# A minibinder against NusB

The target is the transcription antitermination protein NusB from *Geotoga petraea*. Its site consists of helices and adjoining loops that present aromatic, polar and charged side chains.

Target sequence: MDISPVREFSFTILFQLNYRELNEEDIEFLIEENSKDAKLDQKSINQSKKYIQDLLSKREEIDNNIKKQLKNWKFERLGFVEKTSLRMGFYELEFKKNVPFKVAIDESIKLTKKYGEEKSIKFVNGLLDRFAKGIYSSNEG

The starting 68-residue minibinder: MISKEERERLAELLSELYEQAKEIARDMNETDLRDYIFVNLLRQASASGFSKRELREVFDEFIRREAR

Computed backbone of the complex, before any changes:
Amino acid sequence: MDISPVREFSFTILFQLNYRELNEEDIEFLIEENSKDAKLDQKSINQSKKYIQDLLSKREEIDNNIKKQLKNWKFERLGFVEKTSLRMGFYELEFKKNVPFKVAIDESIKLTKKYGEEKSIKFVNGLLDRFAKGIYSSNEG
Amino acid sequence: MISKEERERLAELLSELYEQAKEIARDMNETDLRDYIFVNLLRQASASGFSKRELREVFDEFIRREAR
Repeated sequence: MDISPVREFSFTILFQLNYRELNEEDIEFLIEENSKDAKLDQKSINQSKKYIQDLLSKREEIDNNIKKQLKNWKFERLGFVEKTSLRMGFYELEFKKNVPFKVAIDESIKLTKKYGEEKSIKFVNGLLDRFAKGIYSSNEG
Repeated sequence: MISKEERERLAELLSELYEQAKEIARDMNETDLRDYIFVNLLRQASASGFSKRELREVFDEFIRREAR
């Protein structure tokens, strides 16, 4: 299963940020530390940095949209793998209009499949699919 | 099967990740610490040909020994 290298690096940083306060120094530190063993060129690392910064600038809206889809499940109960995969998926679905919605969902599922528990795959897919249908409702009923 | 040498290399990587977790994620509970370590193990070791199952087995052994 091939995961986009830029997305996987971005996932790594966003996942680690759940364990720290969000600030510029922590973002730069984590990018520098994780780039040492990443097999990415500088162009891809810069792409990831832009991705991460844009996502975080919209984090409140992204998290609110996730909360709306959770129904009876508390946002605070999400594991950090699930939370990060959902943030990336919701971000792409809402703000990356040039990315096909099936690609956005599939990439988040690949991250969940690699890094998360098996039971989380169906959960993450369900939330992403429901959110995508709300955005693209004319095609799905 | 993971060889003895491979297990020793993975144990060394896990020790490094454990120290990183203590530095980066202060005040985290045991579950969050374990998740940090395992996610980073998967990221760093998957390219070396280890399966997720193999990495899970080595990880679980490491955690049992460190929990003492």

All structures and effects here are computed predictions, with no laboratory measurement behind them. Each round makes replacements in the parent, the best design so far.

## The central helix and its surroundings

Q: Binder Asn40, on helix 2, hydrogen-bonds to target Gln16. Can you help me understand how N40M affects recognition?

A: Predicted recognition improves greatly, and this variant becomes the parent. Met40 rests against Gln16, suggesting that a long nonpolar side chain serves better here than the hydrogen bond.

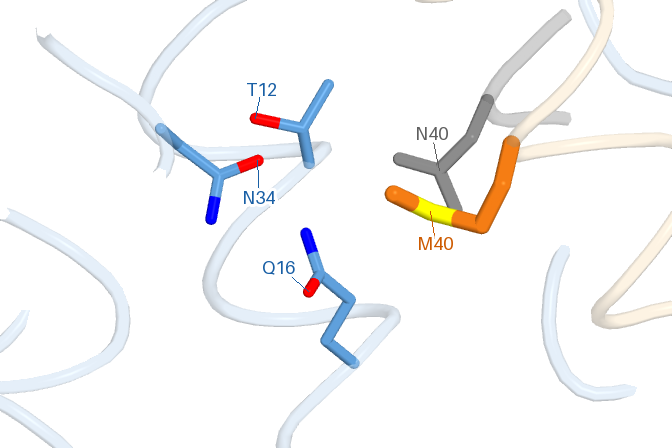
N40M with target Thr12, Gln16 and Asn34, showing the old side chain in gray, the new in orange and target residues in blue. These views use one predicted model apiece and draw its polar contacts as dashes; the description keeps to bonds found in a majority of the models.

Q: Binder Lys4, on helix 1, has no lasting target contact. Would K4R hurt how the binder sticks?

A: No, no real effect is expected, so the parent stays. Arg4 keeps the charge and is equally uninvolved.

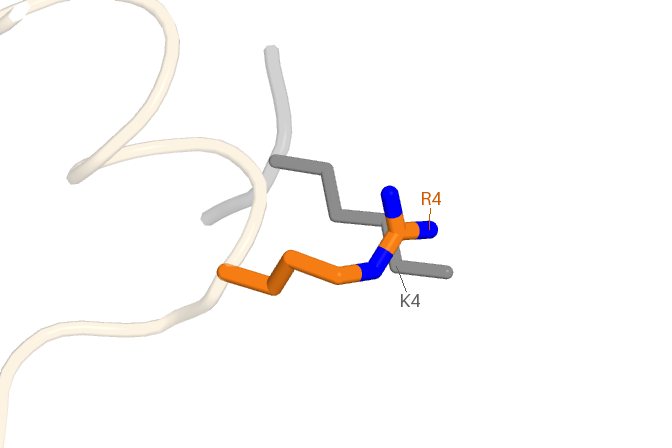
K4R, with no target residue near enough to draw.

Q: Binder Val39, on helix 2, lies against target Phe15 and Tyr115. If V39W were the only difference, would binding remain the same?

A: No, it is predicted to fall sharply, and Val39 stays. No reliable complex emerges, perhaps because tryptophan cannot fit beside those rings.

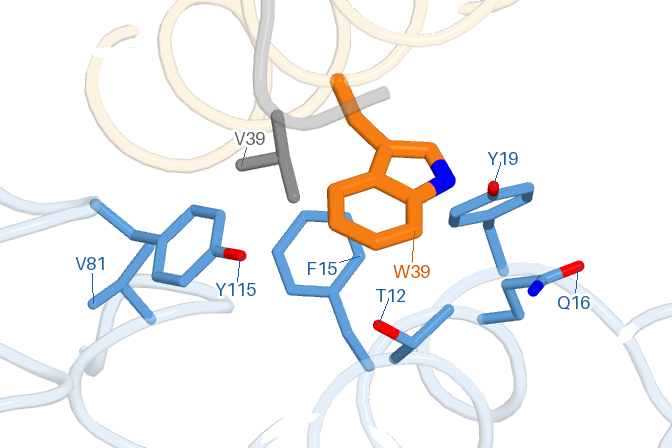
V39W amid target residues including Phe15, Tyr19 and Tyr115.

Q: Binder Asp35, on helix 2, only grazes target Phe15 and Tyr19. Is D35M affinity-enhancing, affinity-reducing or neutral?

A: Strongly affinity-reducing in the prediction, so it is dropped. The binder has no dependable placement, which hints that the carboxylate matters despite its sparse contacts.

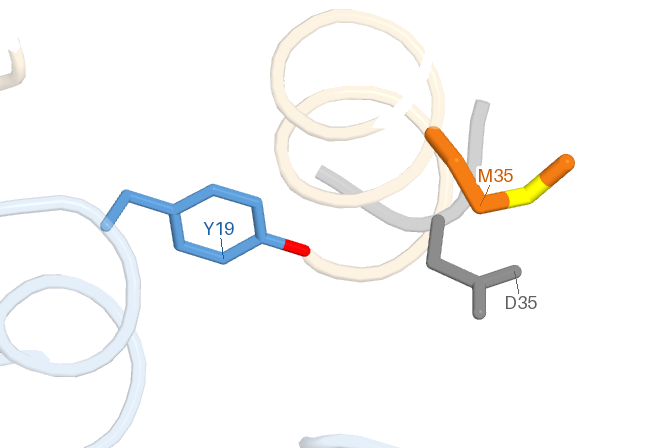
D35M laid onto the parent's pose, beside target Tyr19.

Q: Binder Tyr36, on helix 2, leans on target Tyr19 and makes a backbone hydrogen bond to it. What might Y36Q do to recognition?

A: Modelled recognition suffers badly, and Tyr36 remains. The arrangement becomes uncertain, plausibly because glutamine lacks the broad aromatic face.

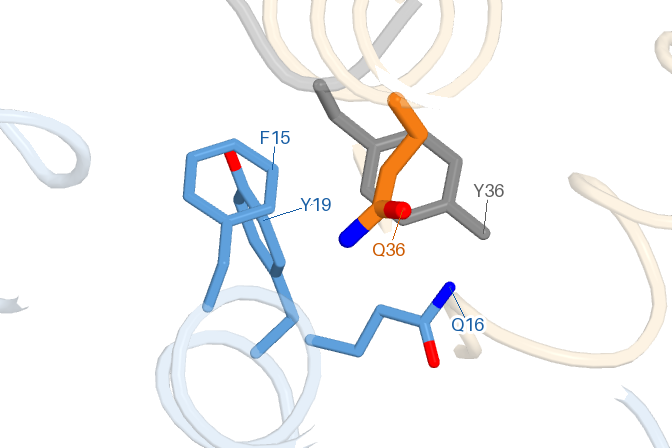
Y36Q with target Phe15, Gln16 and Tyr19.

Q: Binder Gln44, further along helix 2, holds no steady target contact in this parent. Would Q44F hurt binding?

A: No, predicted binding hardly changes, and the parent stands. Phe44 finds no partner either. Binder Ile24 and Arg43 gain contacts with target Arg20 and Asn34 respectively, without evident benefit.

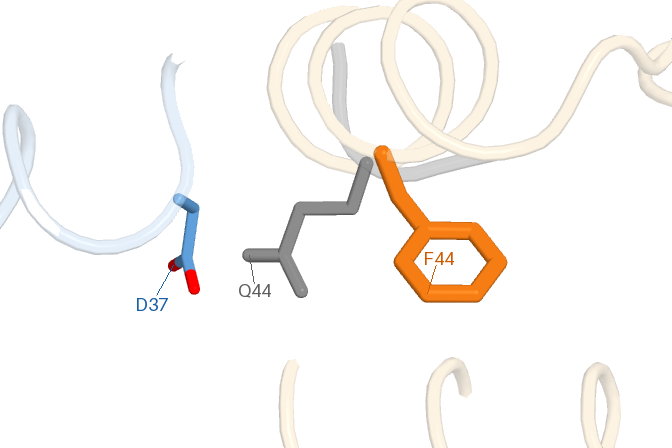
Q44F with target Asp37.

## Around target Gln16 and Tyr19

Q: Binder Ile24, on helix 1, touches target Tyr19, while binder Met40 touches target Gln16. With I24V and M40N together, would binding remain the same?

A: No, it is expected to decrease, and the pair is discarded. Val24 still meets Tyr19, which Asn40 merely brushes. The binder shifts, losing backbone hydrogen bonds to Tyr19, while its Arg34 gains a salt bridge to target Glu117 but nears the like-charged target Lys119. The first round makes losing methionine the likelier cause.

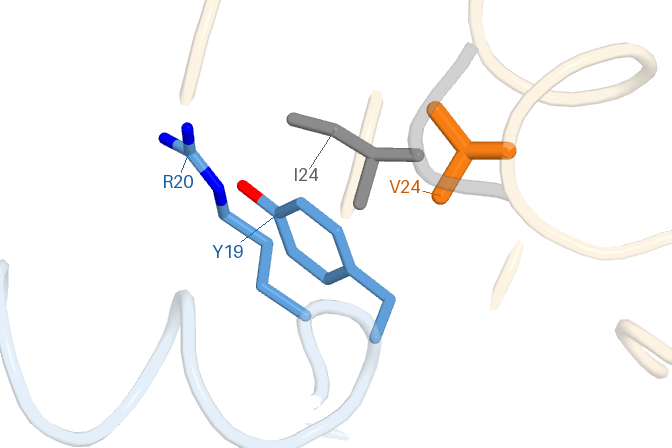
I24V with target Tyr19 and Arg20.

Q: Return to binder Tyr36, resting on target Tyr19. How would you classify Y36H: enhancing, reducing or neutral?

A: It greatly reduces predicted affinity and is set aside. No trustworthy pose results. Histidine is aromatic, but probably too small or too polar to substitute.

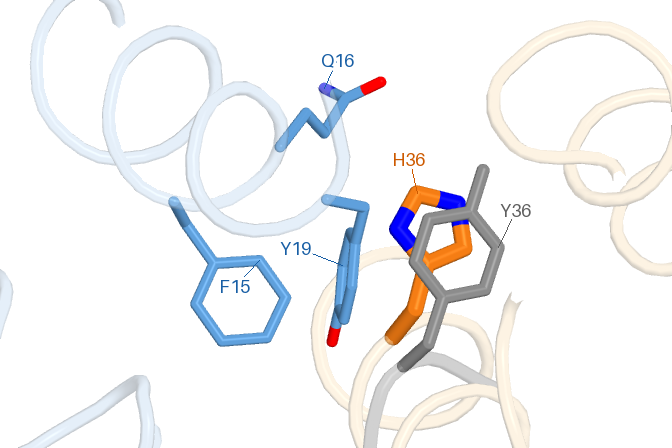
Y36H with target Phe15, Gln16 and Tyr19.

Q: Binder Met40 lies against target Gln16. How, I wonder, does M40T affect recognition?

A: Computed recognition suffers, so Met40 stays. Thr40 makes no steady contact, and binder Arg43 loses a salt bridge to target Asp37. Threonine seems too short to reproduce methionine's packing.

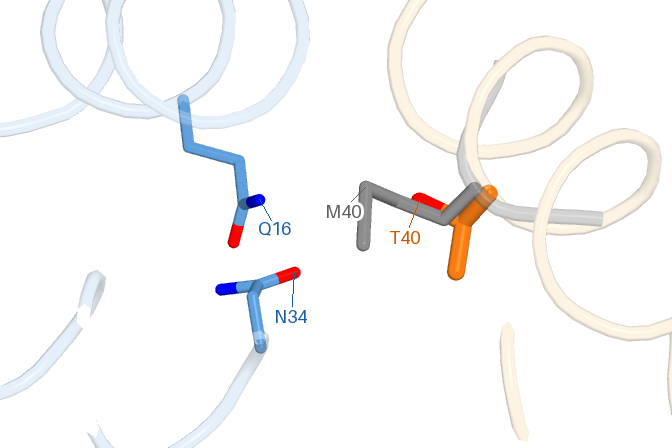
M40T with target Gln16 and Asn34.

Q: On helix 2, binder Asp32 touches target Phe80, binder Tyr36 touches target Tyr19, and both make backbone hydrogen bonds to Tyr19. Would D32Q with Y36P hurt binding?

A: Yes, the pair is predicted to hurt severely, and neither is kept. The complex is no longer confidently modelled. Proline may disrupt the helix, but the two effects cannot be separated.

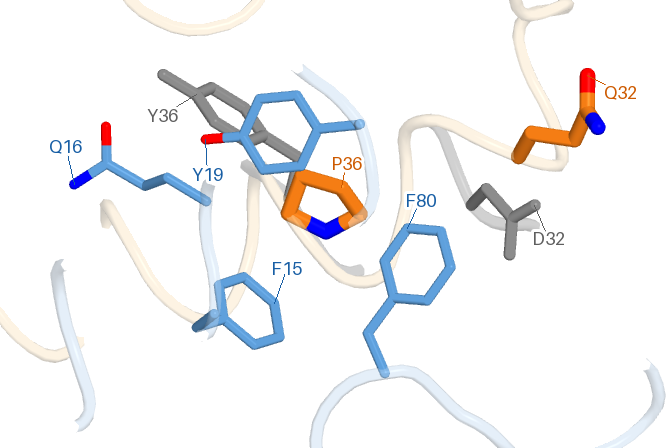
Y36P and D32Q with target Phe15, Gln16, Tyr19 and Phe80.

## Facing target Phe15, Tyr19 and Phe80

Q: Binder Asp32 contacts target Tyr19 and Phe80, while binder Asp35 skims target Phe15 and Tyr19. If D32E and D35T were the only differences, would binding hold steady?

A: No, predicted binding drops steeply, and the parent stands. With no reliable pose, the cause could be extra length at 32, lost charge or added branching at 35, or a combination.

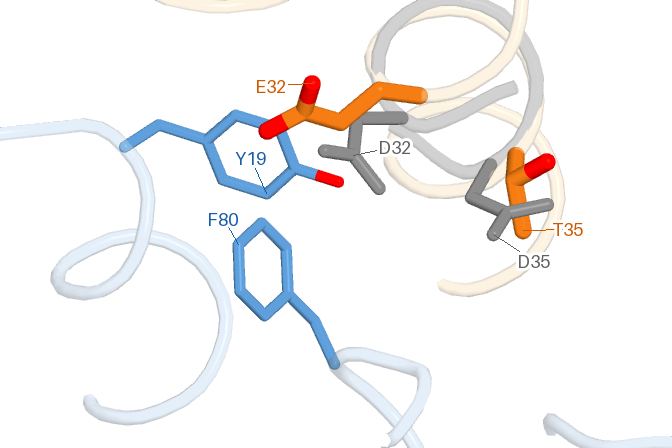
D32E and D35T laid onto the parent's pose, with target Tyr19 and Phe80.

Q: Y36N replaces the binder ring that meets target Tyr19 with a short amide. Is it enhancing, reducing or neutral?

A: It strongly reduces computed affinity, so Tyr36 stays. Asn36 only grazes target Phe15, Gln16 and Tyr19. Despite some new contacts elsewhere, binder Met28 and Asp32 lose their packing against target Phe80. The tyrosine may help seat this whole region.

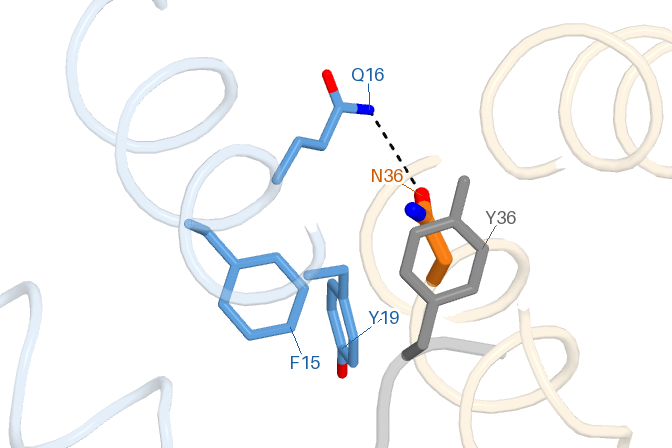
Y36N with target Phe15, Gln16 and Tyr19.

Q: Binder Asp35 scarcely reaches target Phe15 and Tyr19. Can you work out what D35E does to recognition?

A: Predicted recognition improves greatly, giving a new parent. Glu35 nestles against target Phe15, Gly79, Phe80 and Val81, and hydrogen-bonds to the backbone of the last two. One extra methylene apparently brings the carboxylate within reach of backbone NH groups. Methionine offers length without a comparable acceptor, which fits its earlier result.

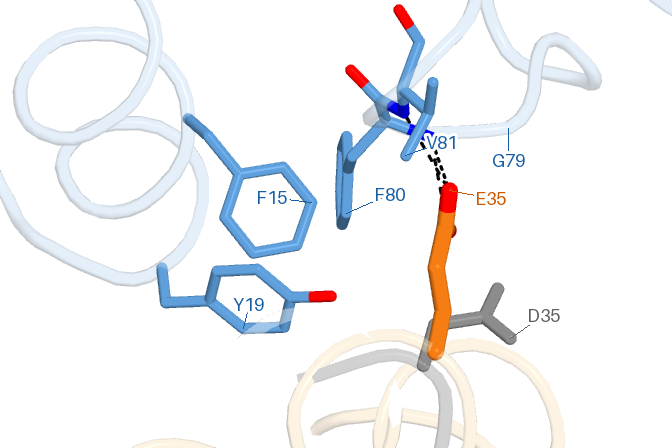
D35E with target Phe15, Tyr19, Gly79, Phe80 and Val81.

## Helix 1 and the far end of helix 2

Q: Binder Arg43, on helix 2, touches target Thr12 and hydrogen-bonds to target Asn34. Would R43Y hurt how the binder sticks?

A: Yes, a large loss is predicted, and the replacement is dropped. No convincing placement emerges. A rigid ring may crowd a space that flexible arginine can negotiate.

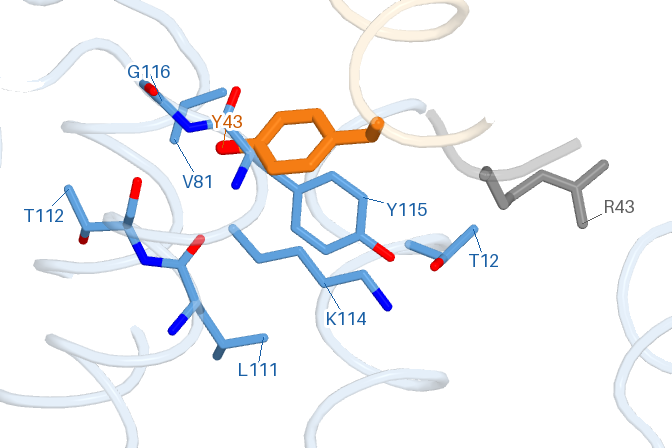
R43Y laid onto the parent's pose, with target residues including Thr12, Val81 and Tyr115.

Q: Binder Ile24 sits against target Tyr19. If I24L were the only difference, would binding remain the same?

A: Yes, modelled binding is about the same, and the parent is retained. Leu24 contacts target Arg20 instead, apparently an even trade.

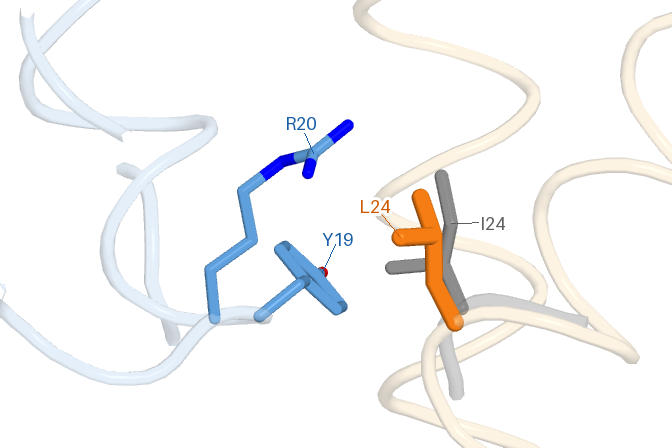
I24L with target Tyr19 and Arg20.

Q: Binder Ala11, on helix 1, has no persistent target contact. Would you class A11Y as enhancing, reducing or neutral?

A: Neutral for predicted affinity, so Ala11 stays. Tyr11 does not engage the target either. Binder Lys52 loses its packing against target Lys114 at no apparent cost.

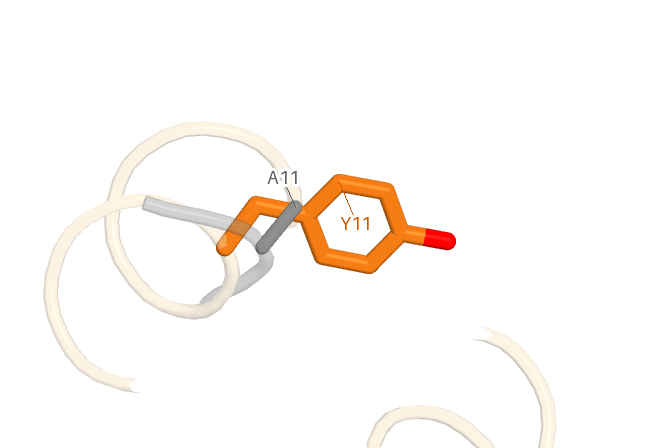
A11Y, with no target residue near enough to draw.

Q: Binder Ile24 meets target Tyr19, and binder Arg43 contacts target Thr12 and Asn34. What do I24V and R43V together do to recognition?

A: Predicted recognition improves, and both are kept. Val24 still meets Tyr19, while Val43 sits against target Thr12 and Tyr115. Binder Glu35 and Val39 lose packing against target Val81 and Tyr115 respectively. A compact nonpolar residue may suit position 43, but neither replacement is tested alone.

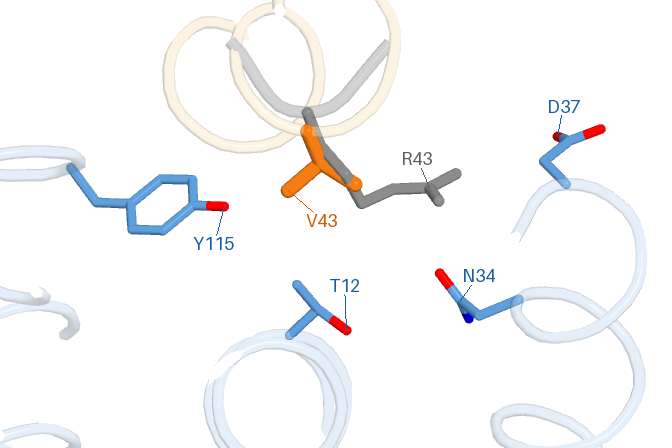
R43V with target Thr12, Asn34, Asp37 and Tyr115.

## The whole interface

The best design carries I24V, D35E, N40M and R43V, and is predicted to bind far better than the start, with a confidently modelled interface.

Its sequence: MISKEERERLAELLSELYEQAKEVARDMNETDLREYIFVMLLVQASASGFSKRELREVFDEFIRREAR

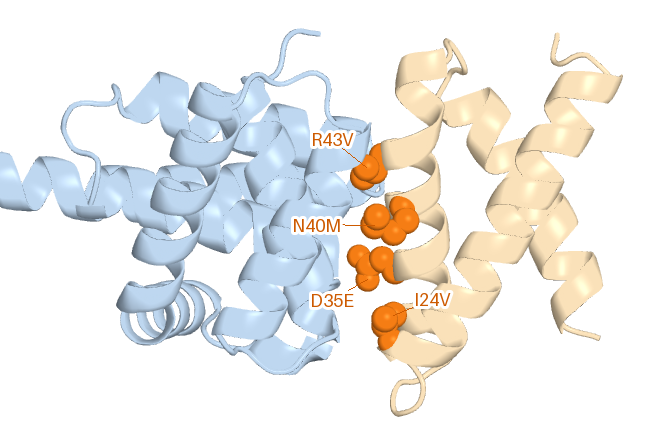
The final complex, with the target pale blue, the binder pale orange and side chains that differ from the start as orange spheres.

What does NusB want from a binder? The predictions favor an interface carried by helix 2. Binder Glu35 supplies a carboxylate that reaches the backbone of target Phe80 and Val81, binder Tyr36 a large ring against target Tyr19, and binder Met40 a long nonpolar chain against target Gln16. Compact valines at 39 and 43 meet target Phe15, Thr12 and Tyr115, although Val43 is supported only together with Val24.

Binder position 24 appears to tolerate several aliphatic residues, while the replacements at 4, 11 and 44 make little difference. Binder Asp32 is prudent to keep, though it is never changed alone. The predictions disfavor bulky rings at 39 and 43, smaller polar residues at 36, short polar residues at 40, and side chains at 35 that lack either the reach or the carboxylate.